# Substitutions in an antibody Fv against a multiphosphoryl transfer protein

The target is a multiphosphoryl transfer protein from Lentisphaerota, possibly a single domain of it.

Target sequence: MSKTTSGIFEIINERGFHARPASLFVQQACVFDSKITVRNEATGDHADGKSLMSLLMLAAARGTKLTIVAEGTDAEEALQFLGEMIAKGFDEE

Starting Fv, with VH and VL each numbered sequentially: VH: QVQLQESGPGLVKPSETLSLTCSISGVSISSYNWSWIRQSPGKGLEWIGYILEGGITYYNPSLKSRLTISVDTSKNQFSLKITSVTAADTAVYYCASLPRGSKPSKDYWGQGTPVTVSS VL: EIVLTQSPATLSVSPGGRASLSCRASQSVGKALSWYQQKPGQAPRLVIYGASKLATDISPRFSGSRSGTDFNLTISRMQSGDFAVYFCQQYRNTTITFGQGTKLEIK

Backbone model:
Amino acid sequence: MSKTTSGIFEIINERGFHARPASLFVQQACVFDSKITVRNEATGDHADGKSLMSLLMLAAARGTKLTIVAEGTDAEEALQFLGEMIAKGFDEE
Amino acid sequence: QVQLQESGPGLVKPSETLSLTCSISGVSISSYNWSWIRQSPGKGLEWIGYILEGGITYYNPSLKSRLTISVDTSKNQFSLKITSVTAADTAVYYCASLPRGSKPSKDYWGQGTPVTVSS
Amino acid sequence: EIVLTQSPATLSVSPGGRASLSCRASQSVGKALSWYQQKPGQAPRLVIYGASKLATDISPRFSGSRSGTDFNLTISRMQSGDFAVYFCQQYRNTTITFGQGTKLEIK
């Protein structure tokens, strides 16, 4: 049963959504079958959550709120997993 | 056909640097994420580090201070260096693909290269 | 650190039988769990990824399931090529960890 779900998450790591966290996000998003869309709430730009270049173009700095939309049979789990990754600051030191 | 081949010395003296290279054929190195894993009788499988899309590396925290993983896209190779080796670094070393993108259904591994750290 | 604990350490199964191998994660890994098969003298080979998805060229006699932090690999109608060591592996965050392995041997 396909579902659409979304949530808003804030970038908390100092360097923001740069290449390292973006690469990790893509790797993890691709585990899920759901379509993943990420929107930068400050700019209104959106990105394919499974495309590194698309995510980097968001230029999301610390403090930026992102809306993640997941659509598919595993959408709720995808949203929870990816949102938690953001909430933990991508485990950056 | 995708093939990975580890190469490097099989014997390394304590305190020296272990250096290995993984040569990739049949696919561009840019097409997958790649990793180094080692296996010993006492510790089983242990990940060493990996390279994600964009050339970003992550290392096992327990080894991080001694590790360097490098990529040479022009040679379609990536490499591993571990400095200051001890007997605990004796293992079979594998290079392998990691899942990438929406189709992580096939993995590729080298056949493994044994490395012994001994005087 | 996410620790993966596999059980049993060794499992004996008759040819044609059914095997069920367990892997428990110390904390949530979502679906970011894979199962690998390793035969003596060979590199590991991916059999299940994303907790339950069958890898390319792997028989559908293999299946994976998840309940919370508990993961299972099931092999139906065991064939001679299925007797091997099986490892679970998680890749939720920046670190990758493996279980210690389950040896599946002929009864």
């Amino acid at each position: 049963m396909s579902k659409t779900t979304s949530g808003i998450f804030e970038i908390i790591n100092e360097r923001g959504f740069h290449a390292r966290p973006a690469s990790l996000f893509v790797q993890q998003a691709c585990v899920f079958d759901s379509k993943i869309t990420v929107r930068n709430e400050a700019t209104g730009d959106h990105a394919d959550g499974k495309s590194l270049m698309s995510l980097l173009m968001l230029a999301a700095a610390r403090g930026t709120k992102l809306t993640i939309v997941a659509e598919g049979t595993d959408a709720e789990e995808a949203l929870q997993f990816l949102g938690e990754m953001i909430a933990k600051g991508f485990d950056e030191e | 056909q995708v093939q990975l081949q580890e190469s490097g010395p099989g014997l390394v003296k304590p305190s020296e640097t272990l250096s290995l290279t993984c040569s990739i054929s049949g696919v561009s190195i840019s097409s997958y994420n790649w990793s180094w894993i080692r296996q010993s009788p006492g510790k089983g499988l242990e990940w060493i580090g990996y390279i994600l899309e964009g050339g970003i590396t992550y290392y096992n925290p327990s080894l991080k201070s001694r590790l360097t993983i490098s990529v040479d896209t022009s040679k379609n190779q990536f490499s591993l260096k571990i400095t200051s080796v001890t007997a605990a670094d004796t293992a079979v070393y594998y290079c392998a693909s990691l899942p990438r993108g929406s189709k992580p259904s096939k993995d590729y591994w080298g056949q493994g290269t044994p490395v012994t750290v001994s005087s | 650190e996410i620790v993966l604990t596999q059980s049993p350490a060794t499992l004996s199964v008759s040819p044609g039988g059914r095997a069920s191998l367990s892997c428990r994660a110390s904390q949530s890994v979502g679906k970011a769990l894979s199962w690998y098969q390793q035969k003596p003298g060979q590199a590991p080979r991916l059999v299940i990824y994303g907790a339950s998805k069958l890898a390319t060229d792997i028989s559908p006699r293999f299946s994976g399931s998840r309940s919370g932090t508990d993961f299972n690999l099931t092999i139906s109608r065991m064939q001679s090529g299925d007797f091997a060591v099986y490892f679970c592996q998680q890749y939720r965050n920046t670190t990758i960890t493996f279980g210690q392995g389950t040896k599946l041997e002929i009864k």

All structures and outcomes here are computed predictions, not measurements, and real binding may differ.

## Step 1: I to E at VH 56, L to S at VH 98, R to Y at VL 92

These substitutions fall in CDR-H2, CDR-H3 and CDR-L3. The starting Fv has no reliable placement on the target, so the original contacts are unknown. By the model, the variant is less likely to bind, and the starting design stays. Its placement is also uncertain, so contacts cannot explain the result.

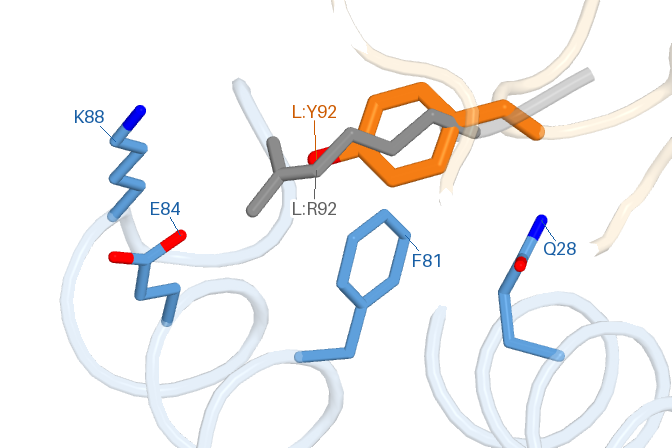
R (gray) to Y (orange) at VL position 92, with target Q28, F81, E84 and K88 in blue. Only one of the repeated predictions is pictured each time, with dashes for its possible hydrogen bonds; the description keeps to bonds found in a majority of the models.

## Step 2: G to R at VH 101, T to M at VL 94

Two small CDR3 residues, neither with known contacts, become long ones. The model finds this design more likely to bind, and both substitutions carry forward. A defined pose emerges, with VH R101 against target V31 and VL M94 against target L24 and M85. Longer side chains may reach these nonpolar surfaces better, but neither substitution is tested alone.

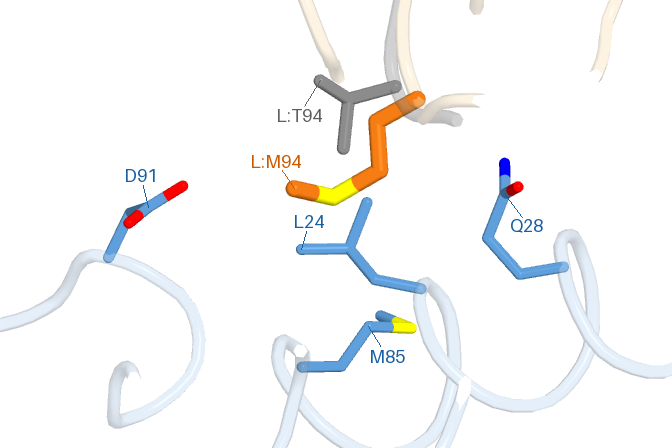
T to M at VL position 94, with the old binder overlaid on the new pose near target L24 and M85.

## Step 3: L to F at VH 52, R to M at VH 100, S to N at VL 28

VH L52, in CDR-H2, rests on target S23, L24 and Q27, while VH R100 and VL S28 make no consistent contact. With all three replaced, predicted binding is more likely, making this the best design so far.

VH F52 covers target S23, V26 and Q27, VH M100 grazes target Q27, C30 and V31, and VL N28 meets target F81. VH R101 gains target C30, and VH S102 gains packing and a hydrogen bond with target D33, while VH N33 and L98 lose contacts with target Q27. The flat ring may suit this helix face, though the gain belongs to the set.

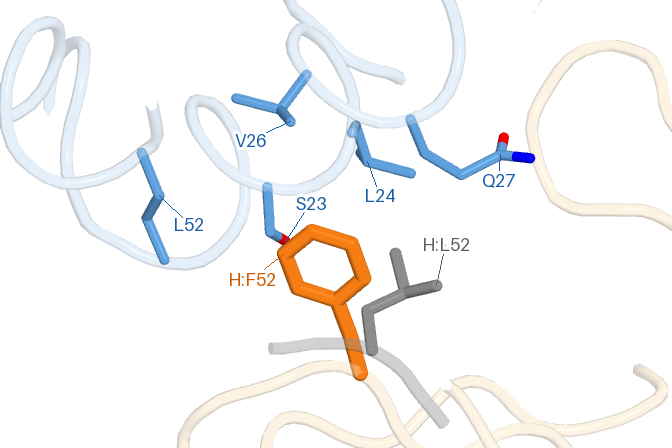
L to F at VH position 52, with target S23, L24, V26 and Q27.

## Step 4: Y to I at VH 58

VH Y58, in CDR-H2, lies against target R20 and L24 and hydrogen bonds to target S23. Isoleucine leaves the Fv less likely to bind in the model and is dropped. VH I58 retains only target L24, although VH N33 regains its hydrogen bond to target Q27. Tyrosine probably does better by combining a broad ring with a hydroxyl.

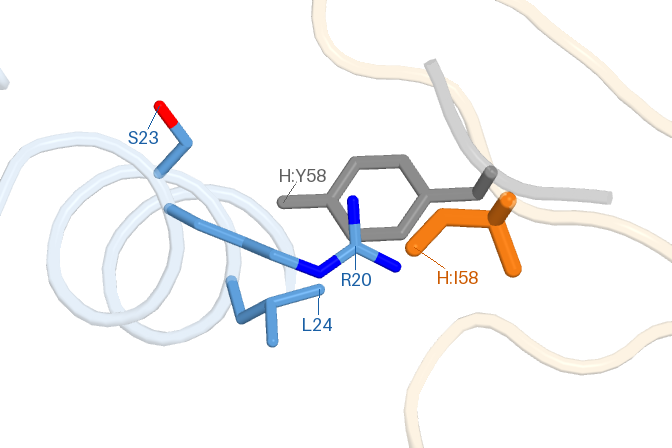
Y to I at VH position 58, with target R20, S23 and L24.

## Step 5: R to T at VL 92

VL R92, in CDR-L3, leans on target F81 and forms a salt bridge with target E84. The threonine variant is far less likely to bind, by the model, and arginine stays. No dependable pose remains. Threonine presumably lacks both the reach for the ring and the charge for the carboxylate.

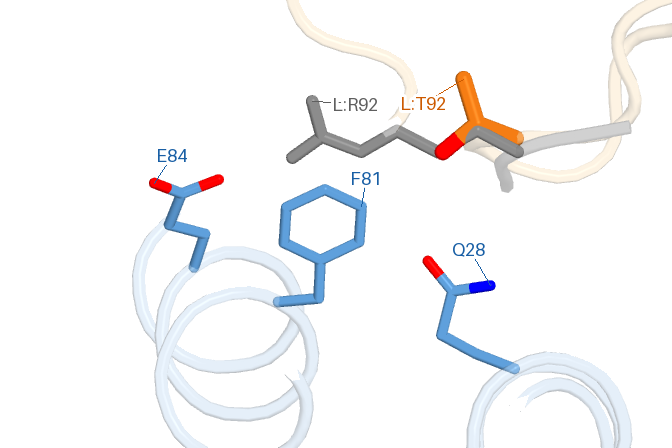
R to T at VL position 92, overlaid on the earlier pose beside target Q28, F81 and E84.

## Step 6: S to G at VH 102

VH S102, in CDR-H3, shares a backbone-to-backbone hydrogen bond with target C30. It also hydrogen bonds to target D33 and the backbone of target F32, and packs against both. Predicted binding becomes much less likely with glycine, which is discarded. The Fv can no longer be placed reliably. Glycine removes the hydroxyl and may also loosen the loop that presents the backbone.

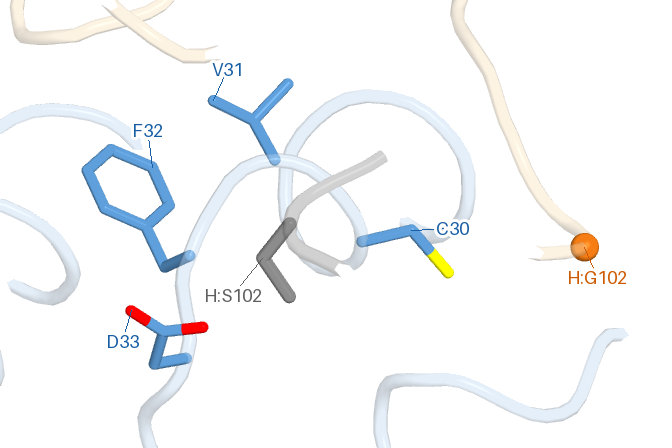
S to G at VH position 102, overlaid on the earlier pose beside target C30, F32 and D33.

## Step 7: R to Y at VL 92

This substitution from step 1 now comes alone, replacing the arginine that touches target F81 and E84. The model rates the variant far less likely to bind, so it is not kept. Its pose is uncertain. Tyrosine could in principle pack against phenylalanine, but it cannot form a salt bridge, suggesting that bulk is not enough.

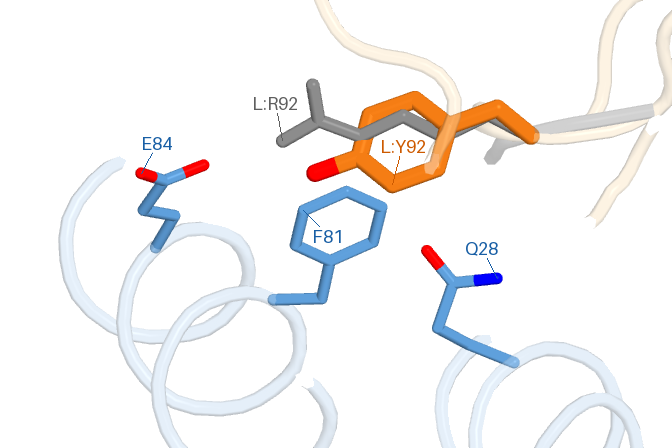
R to Y at VL position 92, overlaid on the earlier pose beside target Q28, F81 and E84.

## Step 8: F to L at VH 52, R to V at VH 101

VH F52 covers target S23, V26 and Q27, and VH R101 touches target C30. Shrinking both makes modelled binding far less likely, and neither substitution is retained. VH L52 only brushes target S23, and VH V101 only brushes target Q27 and C30. The unchanged VH S102 loses its backbone bond to target C30 and its contacts with target D33, so part of the cost may come from a displaced CDR-H3.

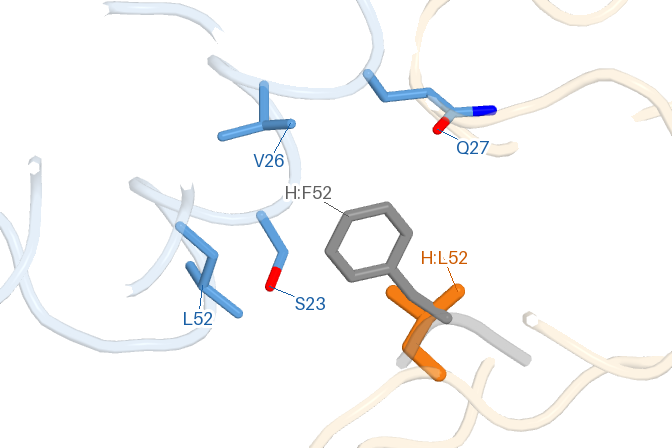
F to L at VH position 52, with target S23, V26 and Q27.

## Step 9: N to T at VL 28

VL N28, in CDR-L1, sits against target F81. With threonine, the Fv is predicted to be more likely to bind and becomes the best design so far. VL T28 touches that ring only lightly, so its own contact does not explain the gain. Elsewhere, VH Y58 adds a hydrogen bond to target Q27 and VL K31 meets target F32, perhaps through a small shift in how the Fv sits.

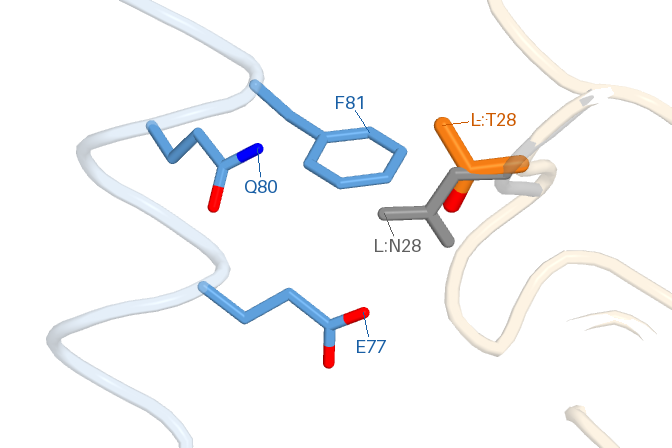
N to T at VL position 28, with target E77, Q80 and F81.

## Step 10: Y to D at VL 91, R to L at VL 92

VL Y91 rests on target V31, and VL R92 engages target F81 and E84. Replacing both gives a design far less likely to bind, by the model, and it is set aside. There is no trustworthy pose. Aspartate probably suits the nonpolar valine poorly, and leucine cannot keep the salt bridge, but the two effects cannot be separated.

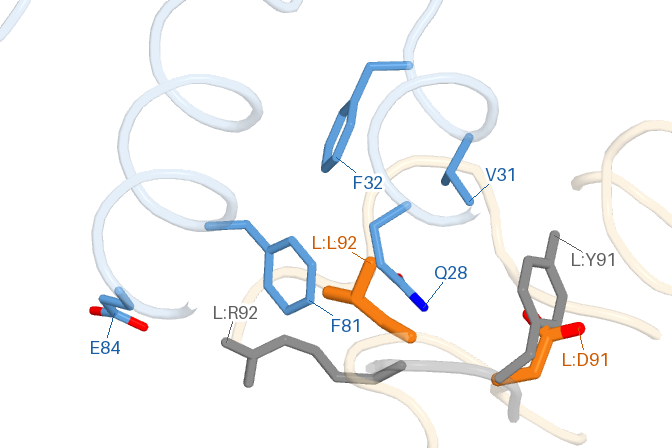
Y to D at VL position 91 and R to L at VL position 92, with target V31, F81 and E84.

## Step 11: K to D at VL 31, Y to L at VL 91, N to S at VL 93

VL K31, in CDR-L1, lies along target V31 and F32 and forms salt bridges with target D33 and D74. VL Y91 touches target V31, and VL N93 hydrogen bonds to target Q28. Binding is much less likely in the prediction, and all three substitutions are dropped. The placement becomes unreliable. Repulsion between VL D31 and the two target aspartates is plausible, though the other substitutions may contribute.

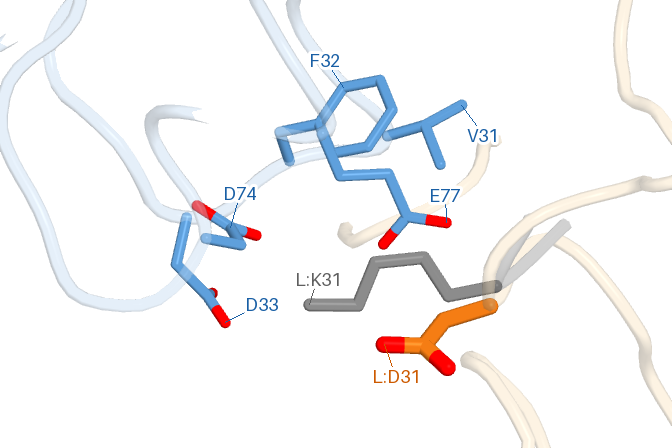
K to D at VL position 31, overlaid on the earlier pose beside target V31, F32, D33 and D74.

## Step 12: F to W at VH 52, N to D at VL 93

The VH ring on target S23, V26 and Q27 grows, and the VL amide bonded to target Q28 becomes an acid. The model judges this variant far less likely to bind, and it is discarded. No clear pose results. Tryptophan may crowd the helix, or aspartate may be unfavorable near an already acidic surface.

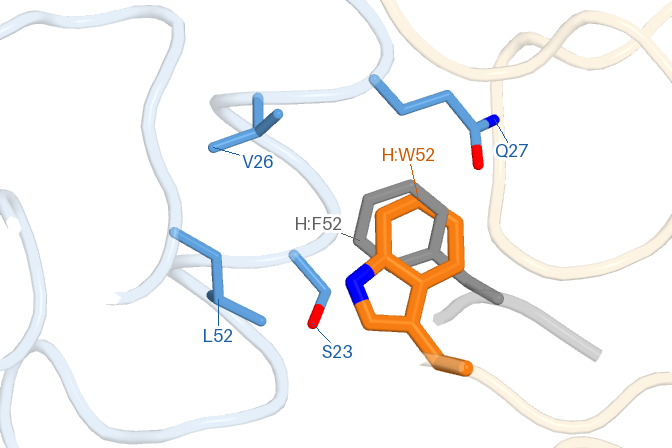
F to W at VH position 52, with target S23, V26 and Q27.

## Step 13: F to L at VH 52, K to R at VL 31

VH F52 contacts target S23, V26 and Q27, while VL K31 bridges target D33 and D74. This pair of substitutions makes the Fv less likely to bind, by the model, and does not carry forward.

VH L52 sits on target L24 and Q27, and VL R31 finds no lasting contact despite its charge. VH N33, E53 and M100 gain hydrogen bonds, but VH Y50 loses target Q27 and VH I56 loses target A19. The interface appears to rearrange, and either substitution could be responsible.

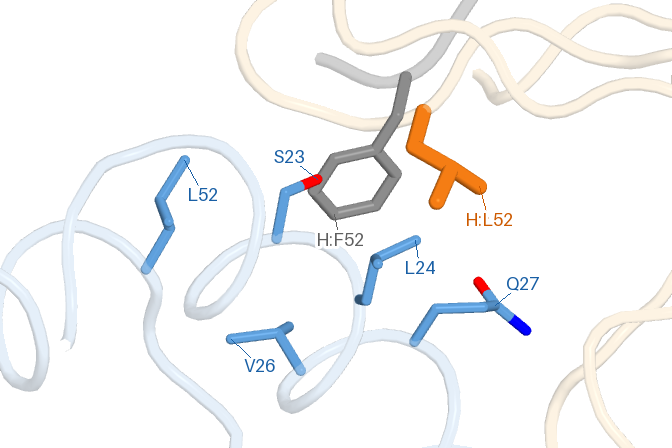
F to L at VH position 52, with target S23, L24, V26 and Q27.

## Step 14: R to E at VL 92

This substitution reverses the charge facing target F81 and E84. The result is far less likely to bind in the model, and arginine remains. The pose is again undefined. Glutamate may repel target E84, but neutral replacements also fare badly, so losing arginine's salt bridge and packing may be explanation enough.

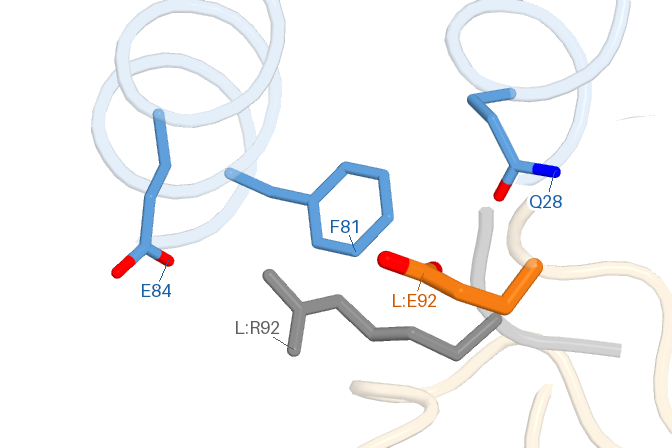
R to E at VL position 92, with target Q28, F81 and E84.

## Step 15: N to P at VL 93

VL N93, in CDR-L3, hydrogen bonds to target Q28. Proline makes predicted binding more likely and is kept. VL P93 trades that bond for packing against target Q27 and Q28, while VL M94 loses its contact with target Q27. The rigid ring may steady the loop beside VL R92 while fitting against the helix.

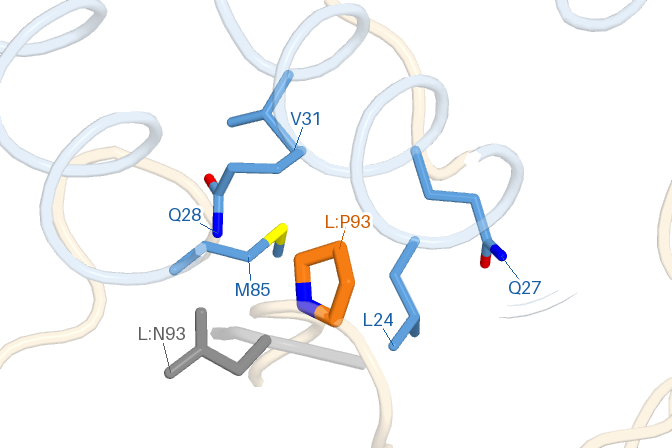
N to P at VL position 93, with target L24, Q27, Q28 and V31.

## The final design

The best design overall comes from step 15: VH: QVQLQESGPGLVKPSETLSLTCSISGVSISSYNWSWIRQSPGKGLEWIGYIFEGGITYYNPSLKSRLTISVDTSKNQFSLKITSVTAADTAVYYCASLPMRSKPSKDYWGQGTPVTVSS VL: EIVLTQSPATLSVSPGGRASLSCRASQTVGKALSWYQQKPGQAPRLVIYGASKLATDISPRFSGSRSGTDFNLTISRMQSGDFAVYFCQQYRPMTITFGQGTKLEIK

By the model, it is far more likely to bind than the start, and its interface is confidently predicted. VH carries L to F at position 52, R to M at position 100 and G to R at position 101. VL carries S to T at position 28, N to P at position 93 and T to M at position 94.

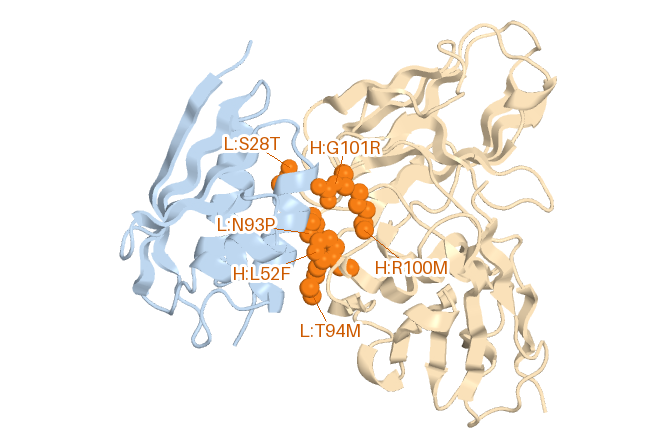
The final complex, with the target pale blue, the binder pale orange and side chains that differ from the start as orange spheres.

## What this target wants from a binder

The predictions favor positive side chains facing the target's acidic residues. The clearest case is VL R92, on target F81 and E84. VL K31 pairs with target D33 and D74, and the untested VL K53 and R66 pair with target D33 and E77, respectively.

Along the helix from target S23 to V31, they favor tyrosine at VH 58 and proline at VL 93, with serine at VH 102 hydrogen bonding where the helix ends. Threonine is preferred to asparagine at VL 28. VH F52, VH R101, VL Y91 and VL M94 add packing, though their support, like that for VL K31, comes only from combined substitutions.

The predictions disfavor replacing VL R92 or trimming VH Y58 or S102. Designs that change VH F52 to leucine or tryptophan, or put an acid at VL 31, 91, 92 or 93, are also predicted to be less likely to bind.